Student: How does a binder grip a site made mostly of loops, where exposed backbone and charged side chains lie among scattered hydrophobic groups? The target is an acetyltransferase from Betaproteobacteria.

Its sequence is: MNNVPVILLAAGGHGRVVLDTLLTSNAAVAGILDAGHPPGSQLFGVEVLGDDSWLEGTGSDQVLLANGLGCMPGSDLRIRIFDTWNARHFAFVSILHPSAVIGREVTQHEGSQIMAGAVVQNRTTIGVNSVINTRASIDHDCQIGPHVFVGPGATLCGNVHLQARCFIGAGATLLPGVQIGEGAIVGAGAVVTRDVPAGSLAKGNPAIYKRMD

The starting design, a 71-residue minibinder, is: RRARSIRLIYLQPMPSSGGRIWYSFAFRDKDGKTPKVLSVTLPSPEEALRAVADELTEEELELLADALFER

Co-folded model of the target and the binder:
Amino acid sequence: MNNVPVILLAAGGHGRVVLDTLLTSNAAVAGILDAGHPPGSQLFGVEVLGDDSWLEGTGSDQVLLANGLGCMPGSDLRIRIFDTWNARHFAFVSILHPSAVIGREVTQHEGSQIMAGAVVQNRTTIGVNSVINTRASIDHDCQIGPHVFVGPGATLCGNVHLQARCFIGAGATLLPGVQIGEGAIVGAGAVVTRDVPAGSLAKGNPAIYKRMD
Amino acid sequence: RRARSIRLIYLQPMPSSGGRIWYSFAFRDKDGKTPKVLSVTLPSPEEALRAVADELTEEELELLADALFER
Repeated sequence: MNNVPVILLAAGGHGRVVLDTLLTSNAAVAGILDAGHPPGSQLFGVEVLGDDSWLEGTGSDQVLLANGLGCMPGSDLRIRIFDTWNARHFAFVSILHPSAVIGREVTQHEGSQIMAGAVVQNRTTIGVNSVINTRASIDHDCQIGPHVFVGPGATLCGNVHLQARCFIGAGATLLPGVQIGEGAIVGAGAVVTRDVPAGSLAKGNPAIYKRMD
Repeated sequence: RRARSIRLIYLQPMPSSGGRIWYSFAFRDKDGKTPKVLSVTLPSPEEALRAVADELTEEELELLADALFER
């Protein structure tokens, strides 16, 4: 059986990290789609084929997609790109950097990305389109929901639950058993000692939250 | 009922830290609907199948088992 090739969507800063990860893991990357780069140009030896309209001429069973859009607080662009092409029956490949340390019974769902130096301990699950960024540490029995961003160097202790679309800032620390509600934002470097409600922003050490409505 | 089957369109085993193997795979219905992509990291193909048993249909499990065990 021959694997279908991977097509990278978007080649900004996060997209280049994804591309580097795919190449380091020996995935077959056939091209990049990014409106910000001229067709025929190359990134790490991989050709830019054009923008996303290139997929209009491609059967959804001929490729897997990689979501190169990063996650910014307050932006849902990464989610919209995933939903757009998933609704057209394209699938998104899961990505794991070979330097990551993965415990037993860890499950990655469609389009999830685990970057260099990350540690994911046993029985943790990682939801659709979610990012475990560079050197993040996720301990045992964590539940990472869909469309979650865990920033570089963040630390989740055991039994942490991240609901859909939440954003964990770089270097944040979440204590055991903490639940982060849907769409909540944890600021960079925060030390979260108690649950954060949906739609809230938590910052500081110890973190204090405020609803963003 | 028309003959309809799923296909395994992607299988990438990759060595991981600690002597485990990351198994990444994707299924597609031949009618082009409902893709399923999943990855697990386990020391053996047998453990990989057990870990995903609740996430996959029996047909998907059979296809994955055939690919992992060369059956």

Tutor: It has to cover the hydrophobic groups while giving partners to the polar atoms it takes out of water. This binder approaches mainly with three strands. Every structure and binding effect here comes from a computer prediction, not a measurement. Each step is compared with the best design so far, the template.

Student: What happens with Leu42→Arg, on the binder's third strand?

Tutor: Leu42 rests against target Glu105. With arginine, predicted affinity is much higher, and this becomes the template. Arg42 still lies against Glu105, while binder Ser17 gains a hydrogen bond to the backbone of target Ile102 and some packing on target Thr107 and Gln108 disappears. A positive charge probably suits the acidic neighbour, although no salt bridge appears.

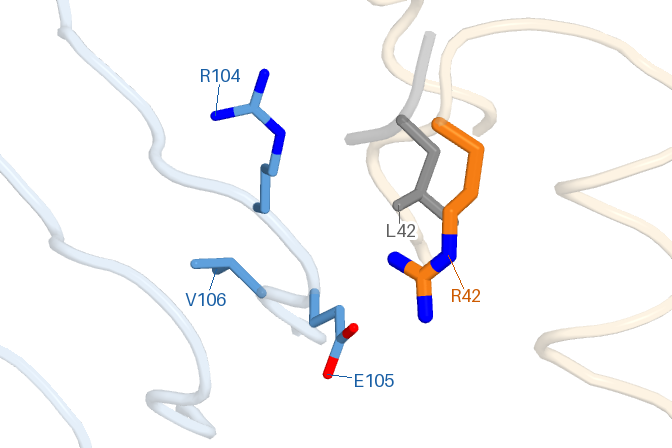
Leu42→Arg beside target Arg104, Glu105 and Val106, with the old side chain gray, the new one orange and target residues blue. Dashes in these pictures mark polar contacts in a single prediction; the discussion ignores those that don't recur across predictions.

Student: And Trp22→Tyr with Val37→Ser?

Tutor: Trp22, on the second strand, covers target Ser94, Ile95 and Leu96 and hydrogen-bonds to Gln108. Val37, on the third, touches target Glu110. The pair lowers predicted affinity. Tyr22 and Ser37 bond to the target backbone at Ser94 and Phe92 respectively, but tyrosine misses Ile95 and Gln108, and binder Ile9 loses its hold on target Val4. The new bonds may not repay those losses.

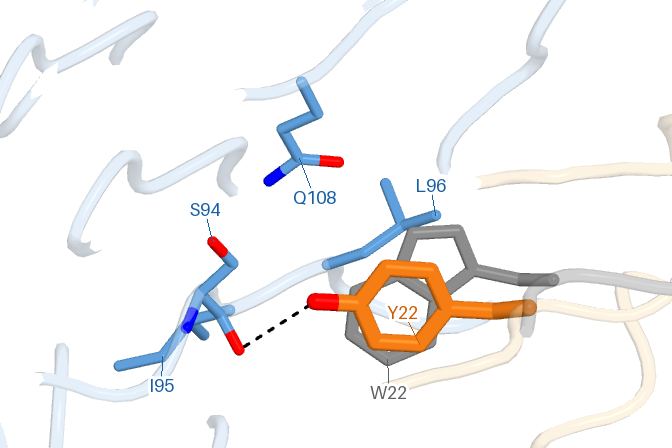
Trp22→Tyr with target Ser94, Ile95, Leu96 and Gln108.

Student: What about Ala51→His, in the binder's first helix?

Tutor: Ala51 has no lasting contact with the target. Predicted affinity is lower with histidine, even though it meets target Glu105 and hydrogen-bonds to Thr107. Perhaps stripping water from these polar groups costs more than the contacts return.

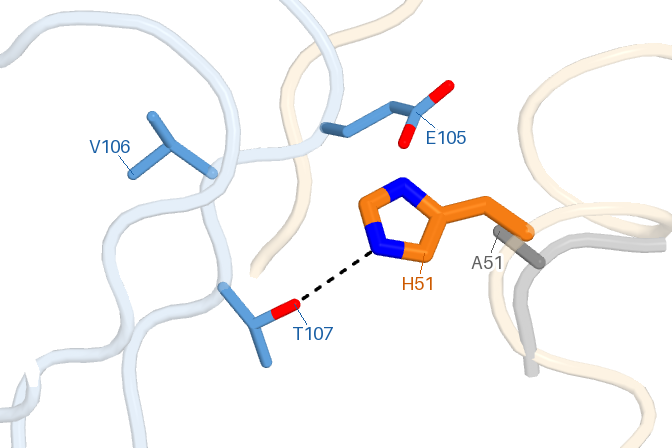
Ala51→His near target Glu105, Val106 and Thr107.

Student: Suppose the third strand takes Val37→Lys and Ser39→Tyr.

Tutor: Val37 sits against target Glu110, and Ser39 pairs backbone to backbone with target Gln108. Here predicted affinity is much lower. Lys37 forms a salt bridge with Glu110 and a hydrogen bond to target Asn86, but Tyr39 leans on Glu110 without the Gln108 pairing. Binder Met14 and Ser17 lose contacts too, suggesting that the bulkier pair disturbs how the sheet sits.

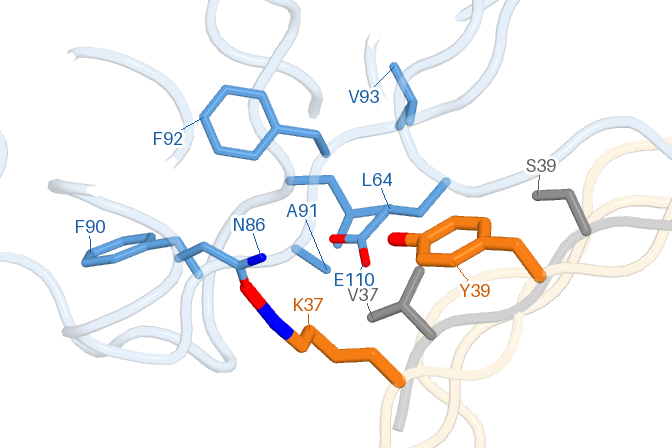
Val37→Lys and Ser39→Tyr, with the old binder laid onto the new pose, near target Asn86, Ala91 and Glu110.

Student: How do Met14→Gln and Ser24→Asn fare?

Tutor: Met14, on the first strand, packs against target Ser25, Leu96 and Pro98, while Ser24, on the second, only grazes target Ser94. Predicted affinity is higher, and both changes join the template. Gln14 now hydrogen-bonds to the backbone of Leu96, and Asn24 to that of Ser94. Side-chain amides seem well matched to this exposed backbone, though neither change can be credited alone.

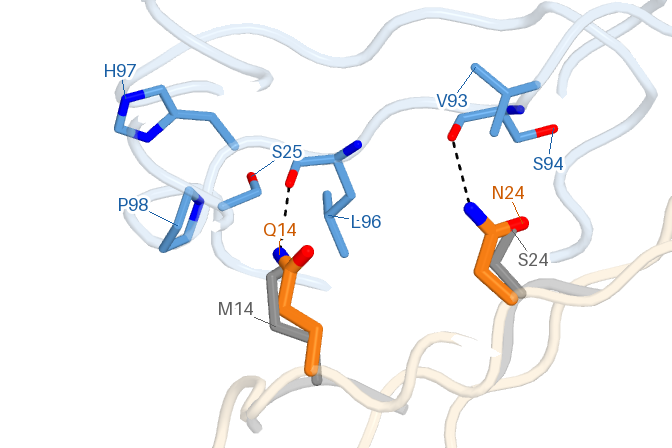
Met14→Gln and Ser24→Asn with target Ser25, Ser94, Leu96 and Pro98.

Student: What does Ser39→Ala do alongside Ala51→His?

Tutor: In this template, Ser39's side chain bonds to the backbone of target Gln108, and Ala51 has no steady partner. The result is much lower predicted affinity. Ala39 bonds to Gln108 through its backbone instead, and His51 again reaches target Glu105 and Thr107. Losing the hydroxyl may add to the histidine's cost.

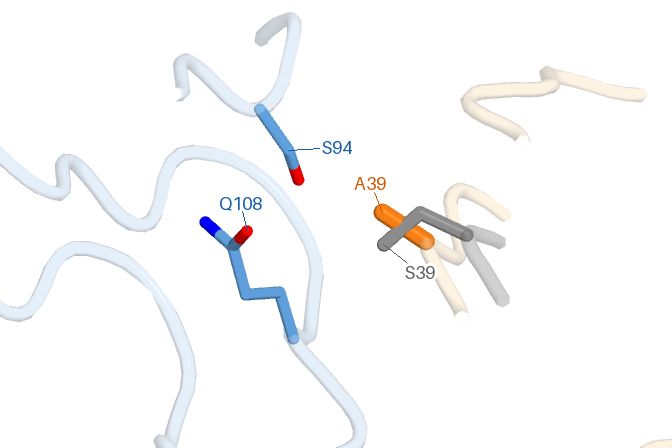
Ser39→Ala beside target Ser94 and Gln108.

Student: And Pro43→Asp, in the loop after the third strand?

Tutor: Pro43 makes no regular contact with the target. Aspartate gives lower predicted affinity. It merely brushes target Arg104, with no salt bridge, and some added packing elsewhere doesn't explain the drop. Proline's rigidity may help hold this loop in shape.

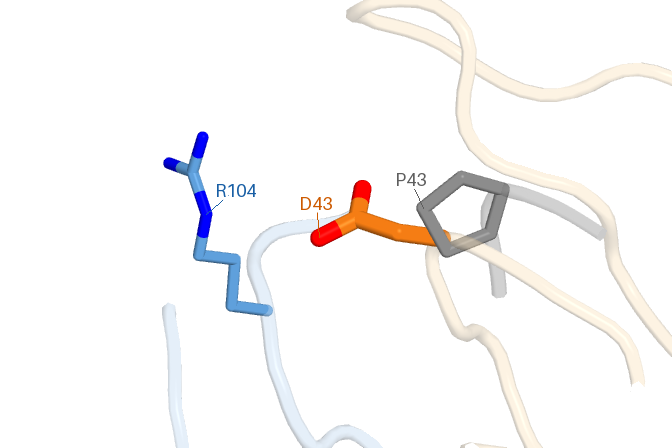
Pro43→Asp near target Arg104.

Student: What follows from Arg20→Asn with Trp22→Ile, both on the second strand?

Tutor: Arg20 bonds to the backbone of target Ile102, despite the like charge of target Arg104 nearby. Trp22 spans target Ser94 to Leu96 and bonds to Gln108. Predicted affinity comes out much lower. Asn20 scarcely reaches Ile102, Ile22 keeps only Leu96, and binder Ser17 loses its Ile102 bond as well. The smaller side chains probably give up too much reach and coverage.

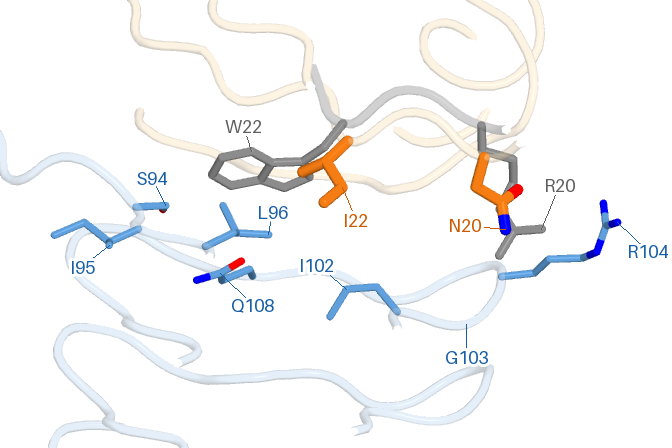
Arg20→Asn and Trp22→Ile with target Ser94, Leu96, Ile102, Arg104 and Gln108.

Student: What if Trp22→Tyr, Ser39→Ala and Ala51→His come together?

Tutor: Trp22 covers that same patch, it and Ser39 both bond to target Gln108, and Ala51 is unengaged. This step has lower predicted affinity. Tyr22 keeps target Leu96 and Gln108 but loses Ser94 and Ile95, Ala39 pairs with Gln108's backbone, and His51 meets target Glu105 and Thr107. The drop is milder than with Ala39 and His51 alone, so the tyrosine cannot simply be blamed.

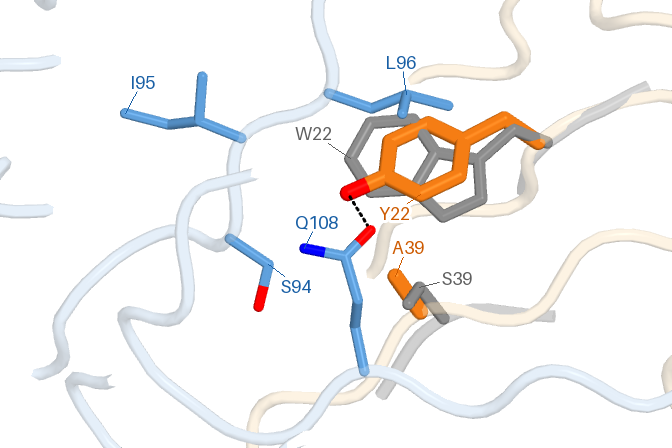
Trp22→Tyr and Ser39→Ala with target Ser94, Ile95, Leu96 and Gln108.

Student: How about Gln12→Ser, Arg28→Thr and Thr34→Asn?

Tutor: Gln12, on the first strand, bonds to the backbone of target Ser25. Arg28, on the second, bonds to target Ser60 and His89 and touches Asp61, while Thr34, in a loop, skims target Asn86 and His89. Predicted affinity is higher, so all three enter the template. Ser12 hardly reaches target Asn3 and Thr28 keeps only Asp61, but the binder's loop engages differently. Asn34's backbone bonds to His89, Pro35 packs against it, and Gly32 switches its backbone bond from His89 to Ser60. Removing the long arginine may let that loop settle, though no change is isolated.

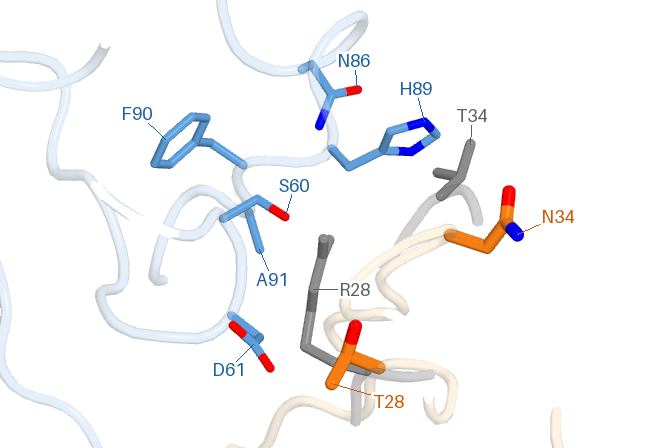
Arg28→Thr and Thr34→Asn near target Ser60, Asp61, Asn86 and His89.

Student: What does Ala51→His do on this template?

Tutor: Ala51 still lacks a steady partner, and the change lowers predicted affinity. This time His51 only grazes target Glu105, and binder Thr28 leaves target Asp61. Histidine thus seems unhelpful with or without its bond to target Thr107, for reasons the contacts leave unclear.

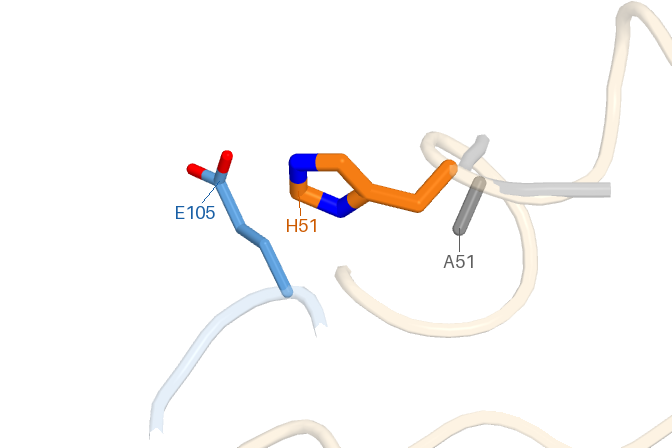
Ala51→His beside target Glu105.

Student: And Arg7→Asn, Arg20→Gly and Asn24→Thr?

Tutor: Arg7, on the first strand, forms a salt bridge with target Asp61. Arg20 and Asn24 bond to the target backbone at Ile102 and Ser94. Predicted affinity is much lower after this step. Those interactions all vanish: Asn7 and Thr24 make only glancing contact, and Gly20 none that persists. The replacements are probably too short, and glycine may also loosen the strand.

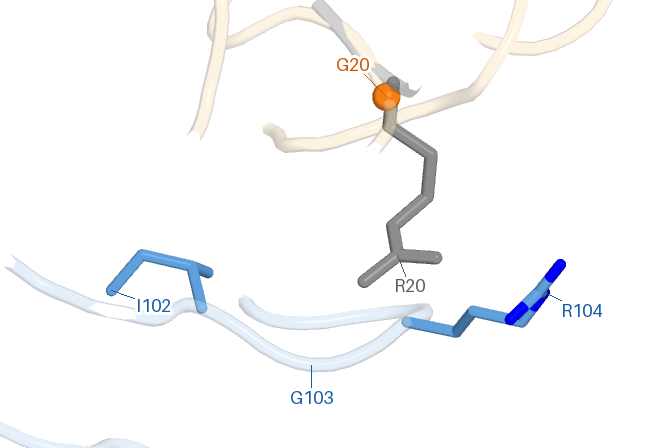
Arg20→Gly with target Ile102, Gly103 and Arg104.

Student: How does the present template take Ser39→Ala with Ala51→His?

Tutor: Ser39 offers its hydroxyl to the backbone of target Gln108, while Ala51 holds nothing. The pair makes predicted affinity much lower. Ala39 pairs with Gln108's backbone and His51 contacts target Glu105 and Thr107, but the binder shifts, parting its Ile9 from target Val4 and its Gln14 from target Leu96. The local contacts may come at the expense of distant ones.

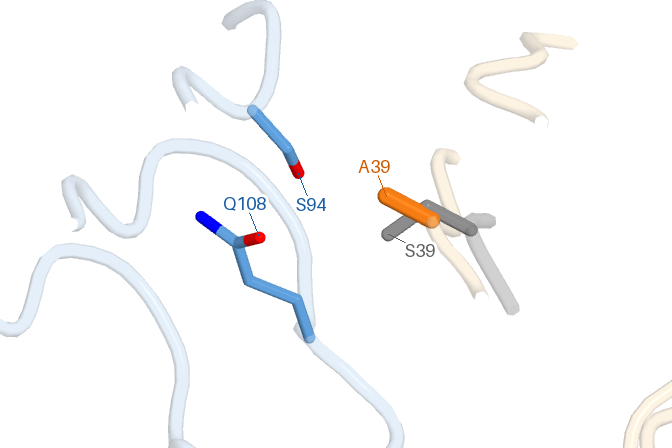
Ser39→Ala with target Ser94 and Gln108.

Student: What of Val37→Ser combined with Ala51→His?

Tutor: Val37 lies against target Glu110, and Ala51 has no stable contact. Predicted affinity is much lower. The binder's placement is too uncertain to describe new contacts or draw a structural reason from them.

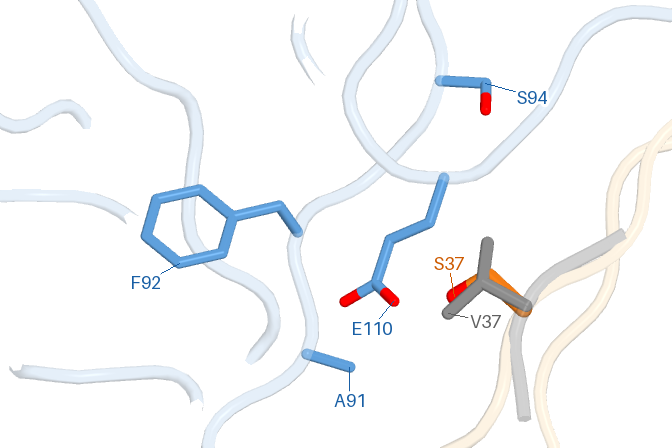
Val37→Ser, with the variant laid onto the earlier design's pose, near target Ala91, Phe92, Ser94 and Glu110.

Student: And Leu11→Ile, Asn34→Tyr and Leu38→Ile?

Tutor: Leu11, on the first strand, and Asn34 use their backbones to bond to target Asn3 and His89 respectively. Leu38, on the third strand, has no steady target partner. Together the changes give lower predicted affinity. Ile11 keeps its bond and adds packing on target Met1, but neither Tyr34 nor Ile38 engages, and binder Thr28 loses target Asp61. Disturbing the loop beside His89 is a plausible cause.

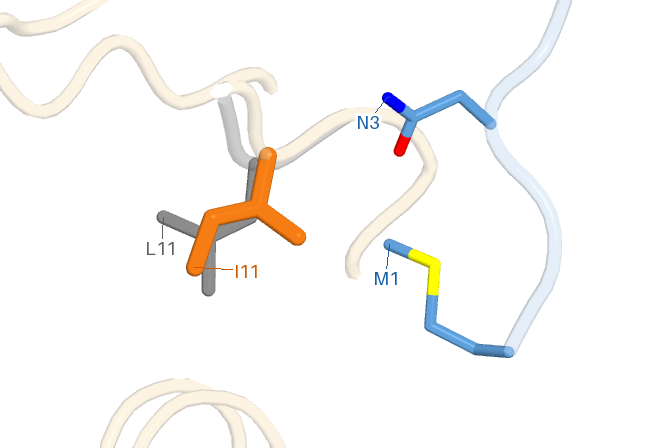
Leu11→Ile beside target Met1 and Asn3.

Student: What does Val37→Ser do by itself?

Tutor: Valine packs against target Glu110, and with serine predicted affinity is much lower. Ser37 still touches Glu110, but binder Gln14 loses its bond to target Leu96, and binder Ser39 bonds to target Gln108 through backbone rather than side chain. Valine's branched shape favors strands, so it may keep the sheet aligned.

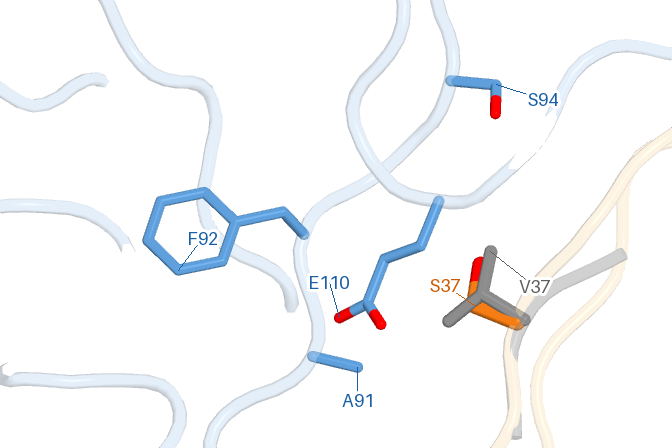
Val37→Ser with target Ala91, Phe92, Ser94 and Glu110.

Student: Which design is best overall?

Tutor: The one carrying Gln12→Ser, Met14→Gln, Ser24→Asn, Arg28→Thr, Thr34→Asn and Leu42→Arg. Its predicted affinity is much higher than the starting design's, and its interface is modelled with confidence.

Its sequence is: RRARSIRLIYLSPQPSSGGRIWYNFAFTDKDGKNPKVLSVTRPSPEEALRAVADELTEEELELLADALFER

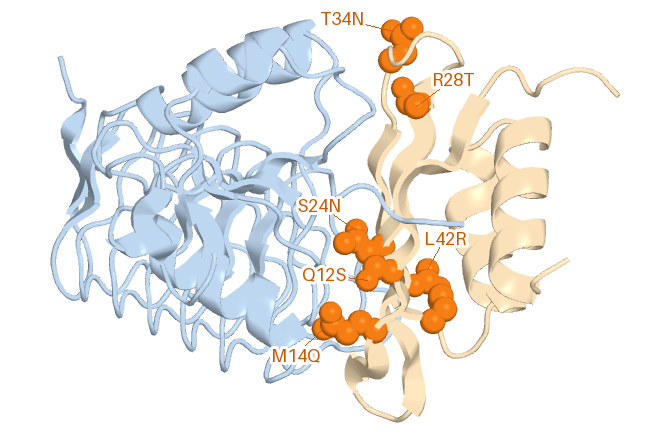
The final complex, with the target pale blue, the binder pale orange and side chains that differ from the start as orange spheres.

Student: So what does this target want from a binder?

Tutor: The predictions favor hydrogen bonds to its exposed backbone, here from the amides of binder Gln14 and Asn24, the hydroxyls of Ser17 and Ser39, and the long Arg20. Aromatic rings supply packing, with Trp22 over target Ser94 to Leu96 and Tyr10 against target Leu64 and Val93. Binder Arg7 pairs with target Asp61, while the backbones of binder Ile9, Leu11, Gly32 and Asn34 fasten the first strand and the loop.

They also favor valine at binder position 37, proline at 43 and arginine at 42, each supported by a single change, although Arg42 shows no steady contact in the final complex. They argue against histidine at 51 and serine at 37. Less directly, since those changes come in groups, they disfavor shortening Arg7, Arg20 or Trp22, replacing Ser39, and adding bulk at 34 or 37. A new contact seems worth having only when the rest of the sheet stays seated.